Mutating a nanobody against a Bacteroidota helix-turn-helix protein

The target is a helix-turn-helix domain-containing protein from Bacteroidota: MNVELITRDDLEKFKKELFEEIRKHHPHPRRQEHEPRAWLKSFEVRKLLGISAGTLQNLRVNGTLPFKKIGGLMYYKYEDIQKLMEGGDDGE

The starting binder is a nanobody (VHH), numbered sequentially along its chain: QVQLVESGGALVQPGGSLRLSCAASGFTVSKYNSRWYRQAPGKEREWVAGMLVKPGVLSYEDSVKGRFTISRDDARNTVYLQMNSLKPEDTAVYYCNVPIGLNYWGQGTQVTVSS

Backbone model:
Amino acid sequence: MNVELITRDDLEKFKKELFEEIRKHHPHPRRQEHEPRAWLKSFEVRKLLGISAGTLQNLRVNGTLPFKKIGGLMYYKYEDIQKLMEGGDDGE
Amino acid sequence: QVQLVESGGALVQPGGSLRLSCAASGFTVSKYNSRWYRQAPGKEREWVAGMLVKPGVLSYEDSVKGRFTISRDDARNTVYLQMNSLKPEDTAVYYCNVPIGLNYWGQGTQVTVSS
Repeated sequence: MNVELITRDDLEKFKKELFEEIRKHHPHPRRQEHEPRAWLKSFEVRKLLGISAGTLQNLRVNGTLPFKKIGGLMYYKYEDIQKLMEGGDDGE
Repeated sequence: QVQLVESGGALVQPGGSLRLSCAASGFTVSKYNSRWYRQAPGKEREWVAGMLVKPGVLSYEDSVKGRFTISRDDARNTVYLQMNSLKPEDTAVYYCNVPIGLNYWGQGTQVTVSS
């Protein structure tokens, strides 16, 4: 039985996804007033949401809060955190 | 006008219980996240408990977990903090916070736990 390996294609797909996010902000001349989307560390997320480390872990595990693990650290897109900060106002 | 008014702070003996209230006006509190903070004399304000509306989660700082309970009464537009098994280290001014727009805060209510 073959083991599952991270292929060059898997790495290129991840790279394309990341650069595609960056490119979405790069071609537009007005981006200077629009802060770049930030990746936040766990402690920043806990402070913004007002939650414990255990609660943040539960949100990761149950899929409510997307994250990326890089170098043993957890990173979160600001947009995903912002959705939870706004609460449940669906009136838009 | 948006207002948050805390009440219910008192002097209690160690092991006692107390319920704090945070009455909201000018908005519907159940639509927004809410939190409790406290500040002891000479110390920085610290987070105590929080309520996330989406996905409907309650969260507590480790030192109060199992003793404090955050809750909400939608009919009274009020957030509560039930504090049980109080200890002298729980002595502080307690604030409620709703992070909408200008990040609204109440004026605080004093809790003193003393023998």

Every structure and binding effect described here comes from computation, and none has been measured.

How would binding to the target shift if the binder took on L52Y, in CDR2?

Result: It is predicted to weaken. In the parent, meaning the best design so far, L52 rests against the target's I51, a natural pairing of two aliphatic side chains. With tyrosine there, the complex cannot be modelled reliably. The larger, polar-tipped ring may fit this spot poorly. The starting design remains the parent.

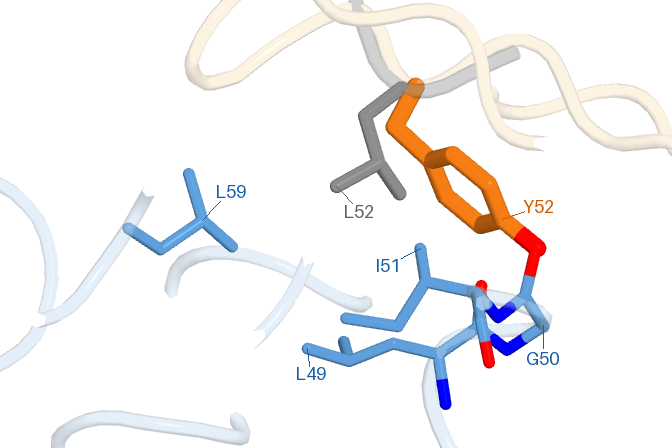
L52Y near the target's I51 and L59, with the old side chain in gray, the new one in orange and target residues in blue. These views use one predicted model apiece and draw its polar contacts as dashes; the text follows the consensus of the predictions, so the two can differ.

Could P99L, in CDR3, cost the binder some of its grip on the target?

Result: No, the predicted grip tightens. Proline only grazes the target's M85, whereas leucine settles against it. A longer nonpolar side chain probably covers more of the methionine and shields it from water. P99L is carried forward in the new parent.

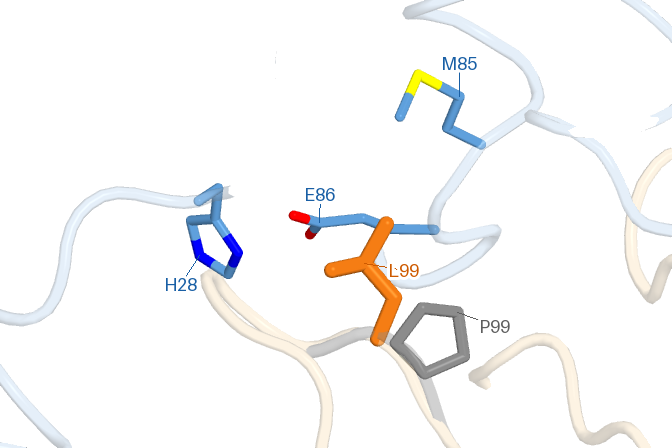
P99L with the target's H28, M85 and E86.

Does the L102V variant, also mutated in CDR3, gain or lose affinity for the target?

Result: Neither; predicted affinity is about unchanged. Neither leucine nor valine makes a lasting contact with the target, so the shorter side chain seems to give up little. Elsewhere, the binder's R35 gains a hydrogen bond to the backbone of target M85, without evident benefit. The parent keeps L102.

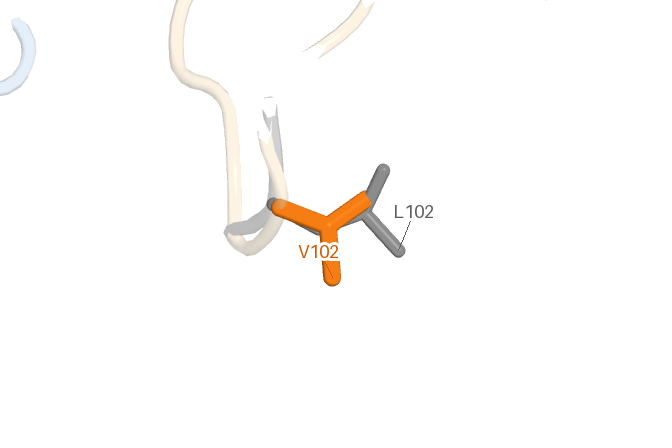
L102V, with no target residue near enough to draw.

Does L99E give this binder better affinity for the target than the parent has?

Result: No, its computed affinity is far poorer. Leucine's firm contact with target M85 gives way to a glutamate that merely brushes target L48 and M85. These nonpolar side chains offer a carboxylate nothing in return for the water it must shed, and the target's nearby E86 may repel it. Leucine stays.

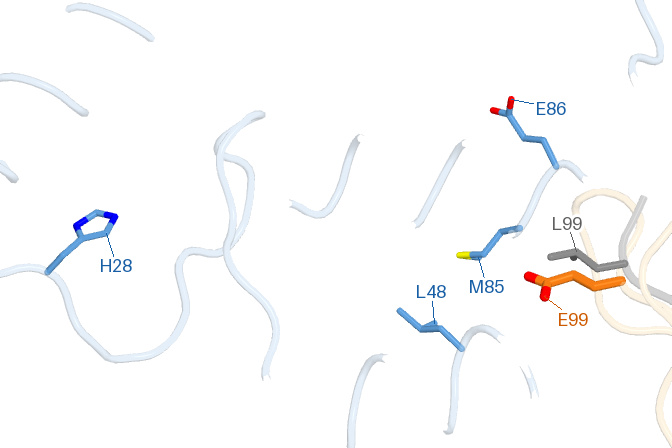
L99E with the target's H28, L48, M85 and E86.

What would happen to binding if the binder took on S59Y, in CDR2?

Result: It would probably weaken sharply. The parent's S59 lies against target I51 and T55, and it hydrogen bonds to the side chains of target S52 and T55 and to the backbone of S52. The tyrosine variant yields no dependable binding arrangement. Tyrosine also has a hydroxyl, but at the end of a bulky ring, presumably too far out to serve the same partners. The mutation is dropped.

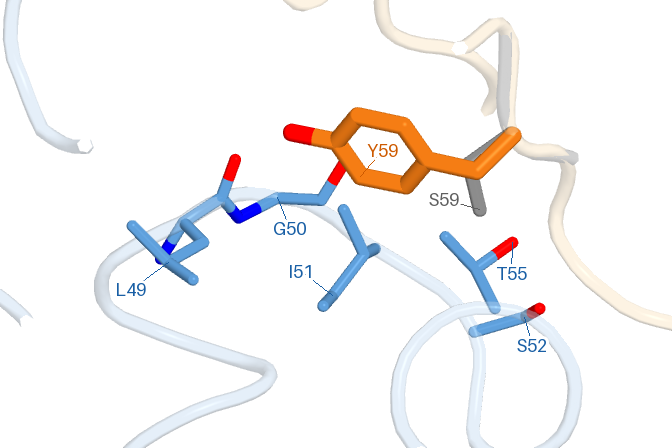
S59Y beside the target's I51, S52 and T55.

Could N33S, in CDR1, loosen the binder's hold on the target?

Result: Yes, the modelled hold loosens greatly. The parent's N33 hydrogen bonds to the backbone of target L84 and M85, where a helix ends and backbone groups are typically free to take a partner. With serine, the binder's placement becomes uncertain. A shorter side chain with a single hydroxyl probably cannot stand in for the amide. N33 is retained.

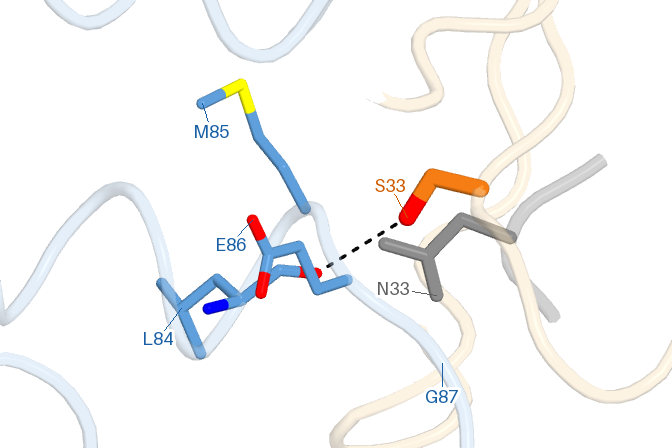
N33S with target residues L84, M85, E86 and G87.

Does the K31E variant, mutated in CDR1, gain or lose affinity?

Result: It is predicted to lose a great deal. The parent's K31 forms a backbone-to-backbone hydrogen bond with target G88, while the variant has no trustworthy model of the complex. That bond does not explain the loss, since glutamate has the same backbone. Charge may: the target's tail is rich in acidic residues, including D89 and E92, which could repel glutamate. The parent keeps its lysine.

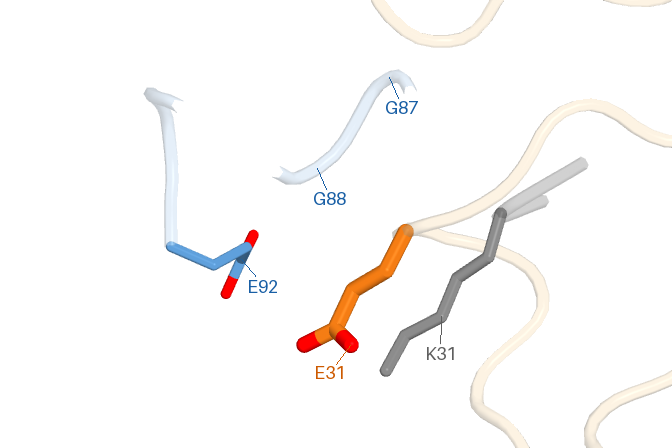
K31E near the target's G87, G88 and E92.

Does V57A, in CDR2, improve on the parent's affinity?

Result: No, predicted affinity is poorer. Valine and alanine both make only glancing contact with target T55. Elsewhere, the binder's R35 trades its hydrogen bond to the backbone of target L48 for bonds to the backbone of L49 and M85. These contacts do not clearly account for the decline, though valine may help support the shape of CDR2. V57 stays.

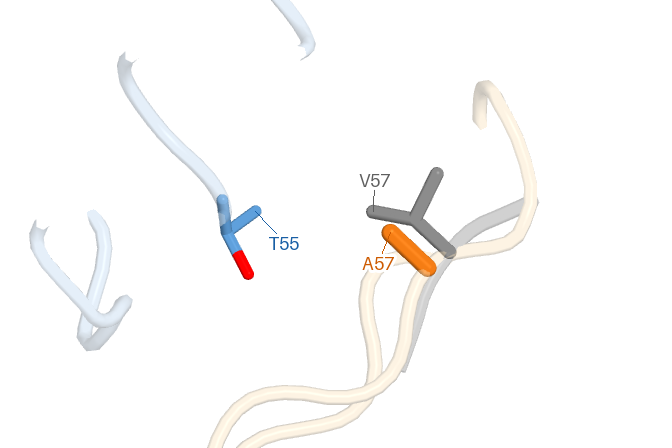
V57A next to the target's T55.

How would binding respond to L52D in the binder?

Result: It would likely become much weaker. The parent's leucine leans on target I51, and with aspartate the binder finds no convincing position. A short, charged side chain is a poor companion for isoleucine. Taken with the tyrosine trial, this suggests that the site prefers a nonpolar residue of moderate size, with charge more costly than bulk. Leucine is kept.

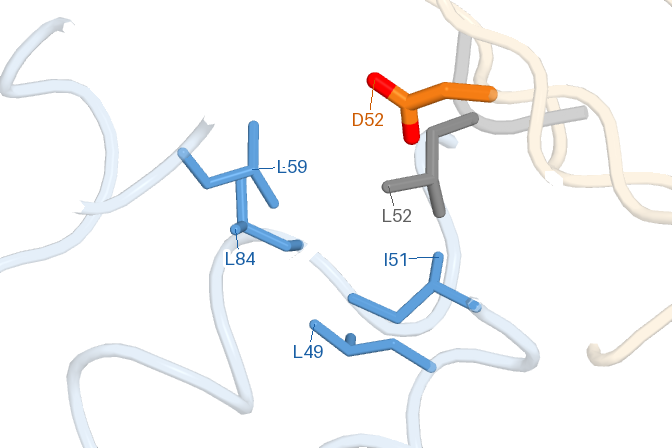
L52D among the target's L49, I51, L59 and L84.

Could S59D cost the binder some of its grip?

Result: Yes, the computed grip loosens. Like serine, aspartate hydrogen bonds to target S52, through both backbone and side chain, and to target T55. It lies against those two residues but loses the contact with target I51, and the binder shifts on the target. Keeping the polar partners may be why it fares better than tyrosine, while its charge and extra size may spoil the close fit. The parent keeps S59.

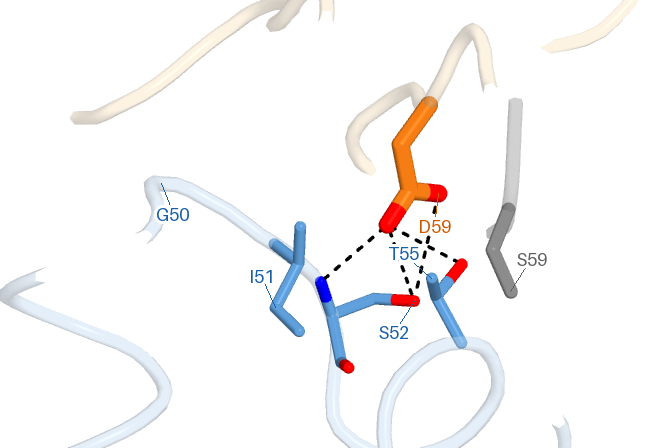
S59D with the target's G50, I51, S52 and T55.

Is affinity gained or lost in the variant carrying R35V, in CDR1?

Result: Much of the predicted affinity is lost. The parent's R35 reaches the backbone of target L48 with a hydrogen bond, near a helix end whose carbonyl oxygens would suit a positive group. The valine variant cannot be placed on the target with any assurance. Valine has no charge, no side-chain hydrogen bond donor and little reach, any of which could matter. It is not adopted.

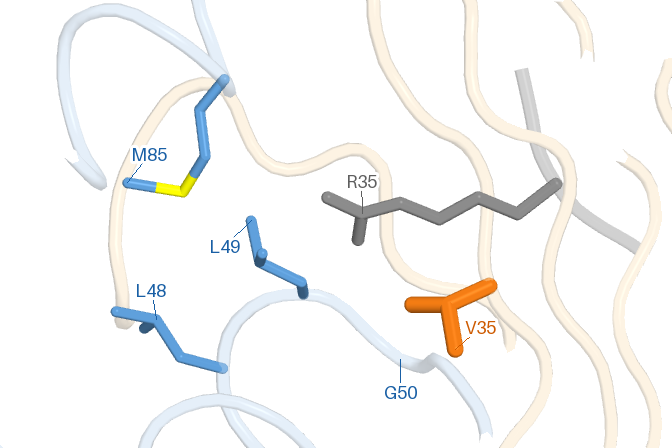
R35V with target residues L48, L49, G50 and M85.

Does N33G give the binder better affinity than the parent has?

Result: No, far poorer affinity is expected. Glycine removes the side chain that bonds to the backbone of target L84 and M85, and no reliable complex emerges. It may also make CDR1 more flexible, but serine fares badly here too, so loss of the amide is the simpler explanation for both. N33 remains.

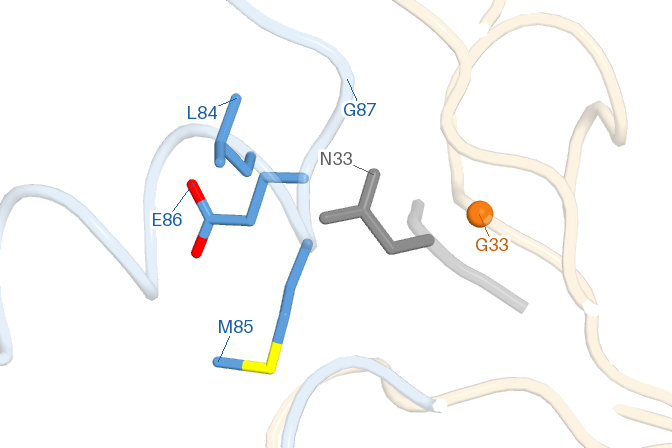
N33G beside the target's L84, M85, E86 and G87.

How would binding change if the binder took on S59A?

Result: It is predicted to weaken severely. Alanine is serine without the hydroxyl, so it cannot make the side-chain hydrogen bonds to target S52 and T55, and the binder's position is left in doubt. Since crowding is unlikely with a smaller residue, the trial suggests that small size is not enough and that the hydrogen bonds themselves matter. Serine stays.

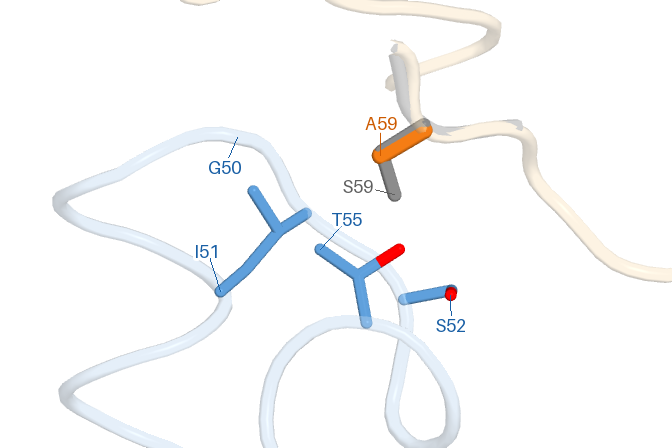
S59A near the target's G50, I51, S52 and T55.

Could L102G weaken the binder's hold?

Result: No, the predicted hold stays about as before. Glycine, like leucine, has no persistent contact with the target. The backbone hydrogen bond between binder K31 and target G88 disappears without evident cost, hinting that this bond is dispensable. With valine also neutral, position 102 appears to contribute little. The parent is unchanged.

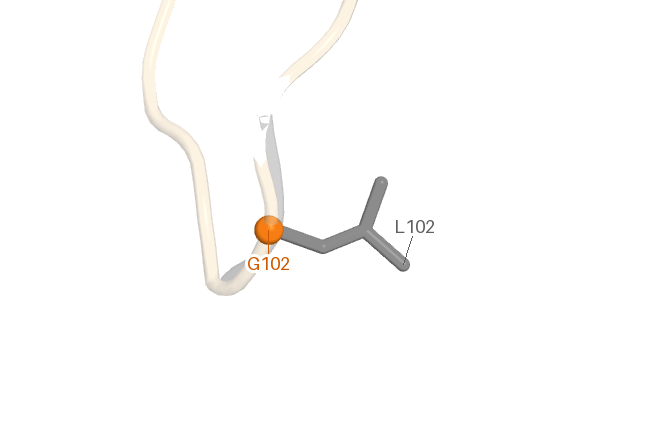
L102G, with no target residue within drawing range.

Does the L99A variant gain or lose affinity for the target?

Result: It loses predicted affinity. Leucine sits firmly against target M85, but alanine only skims it, much as the original proline does. The loss is smaller than with glutamate, consistent with alanine giving up nonpolar contact without also introducing a charge. L99 is kept.

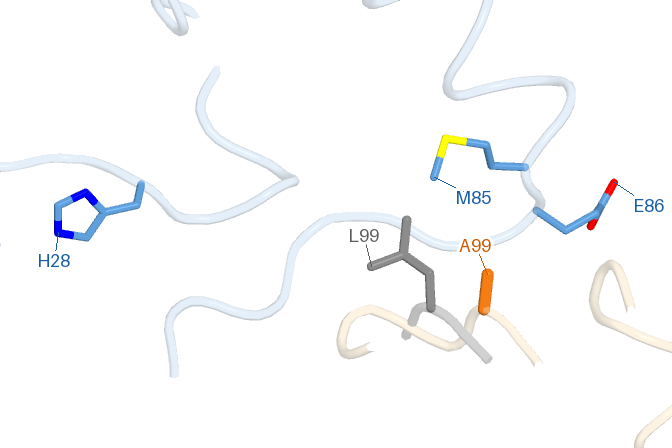
L99A with the target's H28, M85 and E86.

Does R35K give this binder better affinity than the parent has?

Result: Yes, computed affinity is better. Arginine's hydrogen bond to the backbone of target L48 is lost, and lysine lies against target G50 instead. This exchange does not by itself explain the gain. Unlike valine, lysine preserves a long reach and a positive charge, and its slimmer tip may fit the helix end more easily than arginine's broad one. R35K joins P99L in the new parent.

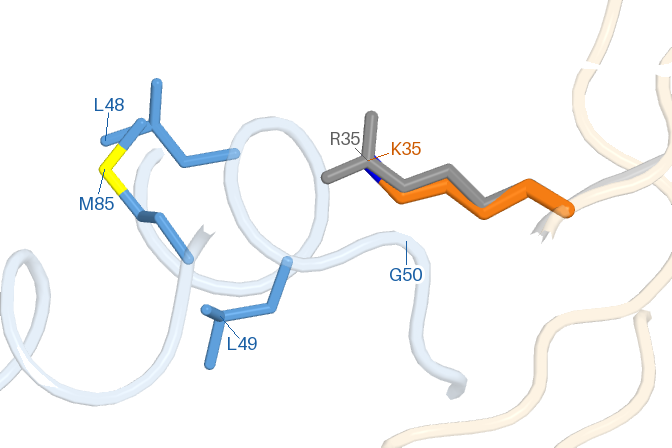
R35K with the target's L48, L49, G50 and M85.

How would binding shift with S59P in the binder?

Result: It would probably weaken drastically. Serine's hydrogen bonds to target S52 and T55 vanish, as does its contact with target I51. The binder adopts a different orientation, with proline against target N58 and L59. Proline has no hydroxyl and constrains the backbone, and its new contacts apparently cannot replace the polar network. The parent retains S59.

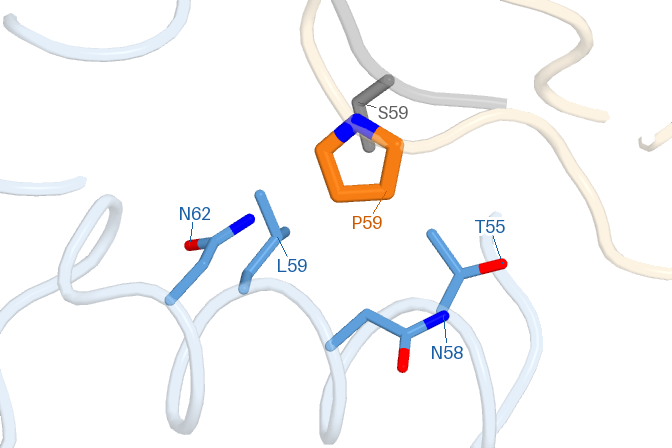
S59P with the target's T55, N58, L59 and N62.

Could G50S, in the binder's CDR2, cost it some grip on the target?

Result: No, the grip is predicted to tighten. The binder's glycine makes only faint contact with the target's own G50, whereas serine hydrogen bonds to that residue's backbone. Binder K35 also gains hydrogen bonds to the backbone of target L48 and L49, while binder P55 loses contact with target L59. The added bonds around the helix end plausibly outweigh that loss. G50S is carried forward.

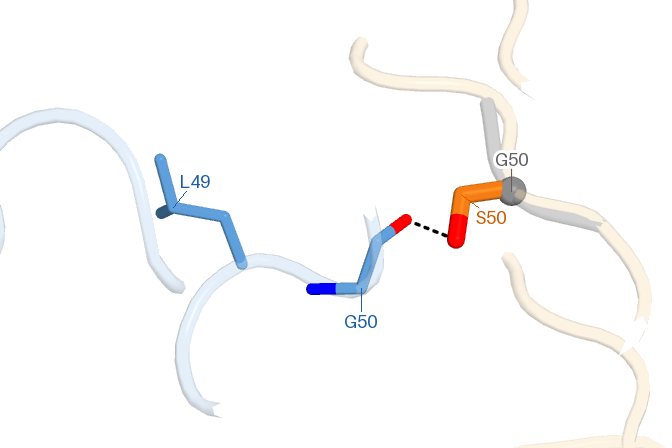
G50S in the binder, beside the target's L49 and G50.

The best design overall is R35K/G50S/P99L, which has a confidently modelled interface and is predicted to bind far better than the starting nanobody: QVQLVESGGALVQPGGSLRLSCAASGFTVSKYNSKWYRQAPGKEREWVASMLVKPGVLSYEDSVKGRFTISRDDARNTVYLQMNSLKPEDTAVYYCNVLIGLNYWGQGTQVTVSS

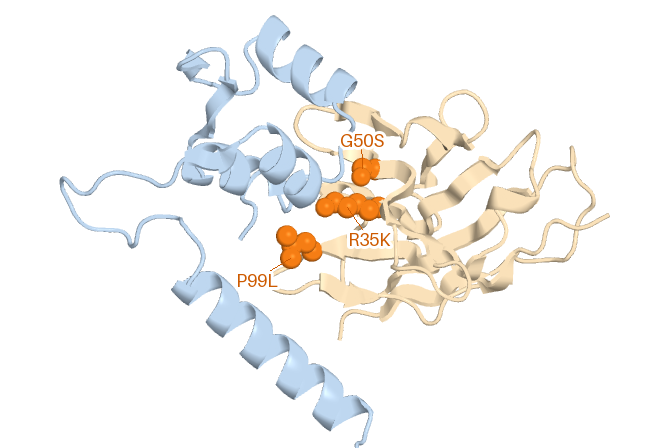
The whole final complex, with the target in pale blue, the binder in pale orange and side chains that differ from the start as orange spheres.

What does this target want from a binder?

The predictions favor hydrogen bonds to exposed target backbone at two helix ends. At target L48, L49 and G50, they favor a long, positive side chain at binder position 35, lysine over arginine, together with serine at 50. Binder W47 also bonds to the backbone of target G50 and covers G50 to S52, though no trial tests it. At target L84 and M85, they favor the amide of binder N33. Binder position 59 calls for a small hydroxyl side chain to meet target S52 and T55, and every replacement tried for serine does worse.

For nonpolar contact, the predictions favor leucine at binder position 52, against target I51, and at 99, against target M85. In the final model, binder Y32, N33, L99 and G101 also gather around target E86. Binder K31 and V57 are worth keeping, although their contacts do not show why, while position 102 tolerates both smaller residues tried.

The mutations to avoid, by these predictions, put acidic residues at binder positions 31, 52, 59 or 99, put tyrosine at 52 or 59, put proline at 59, or cut back the side chains at 33, 35, 57, 59 or 99 to the small residues tried.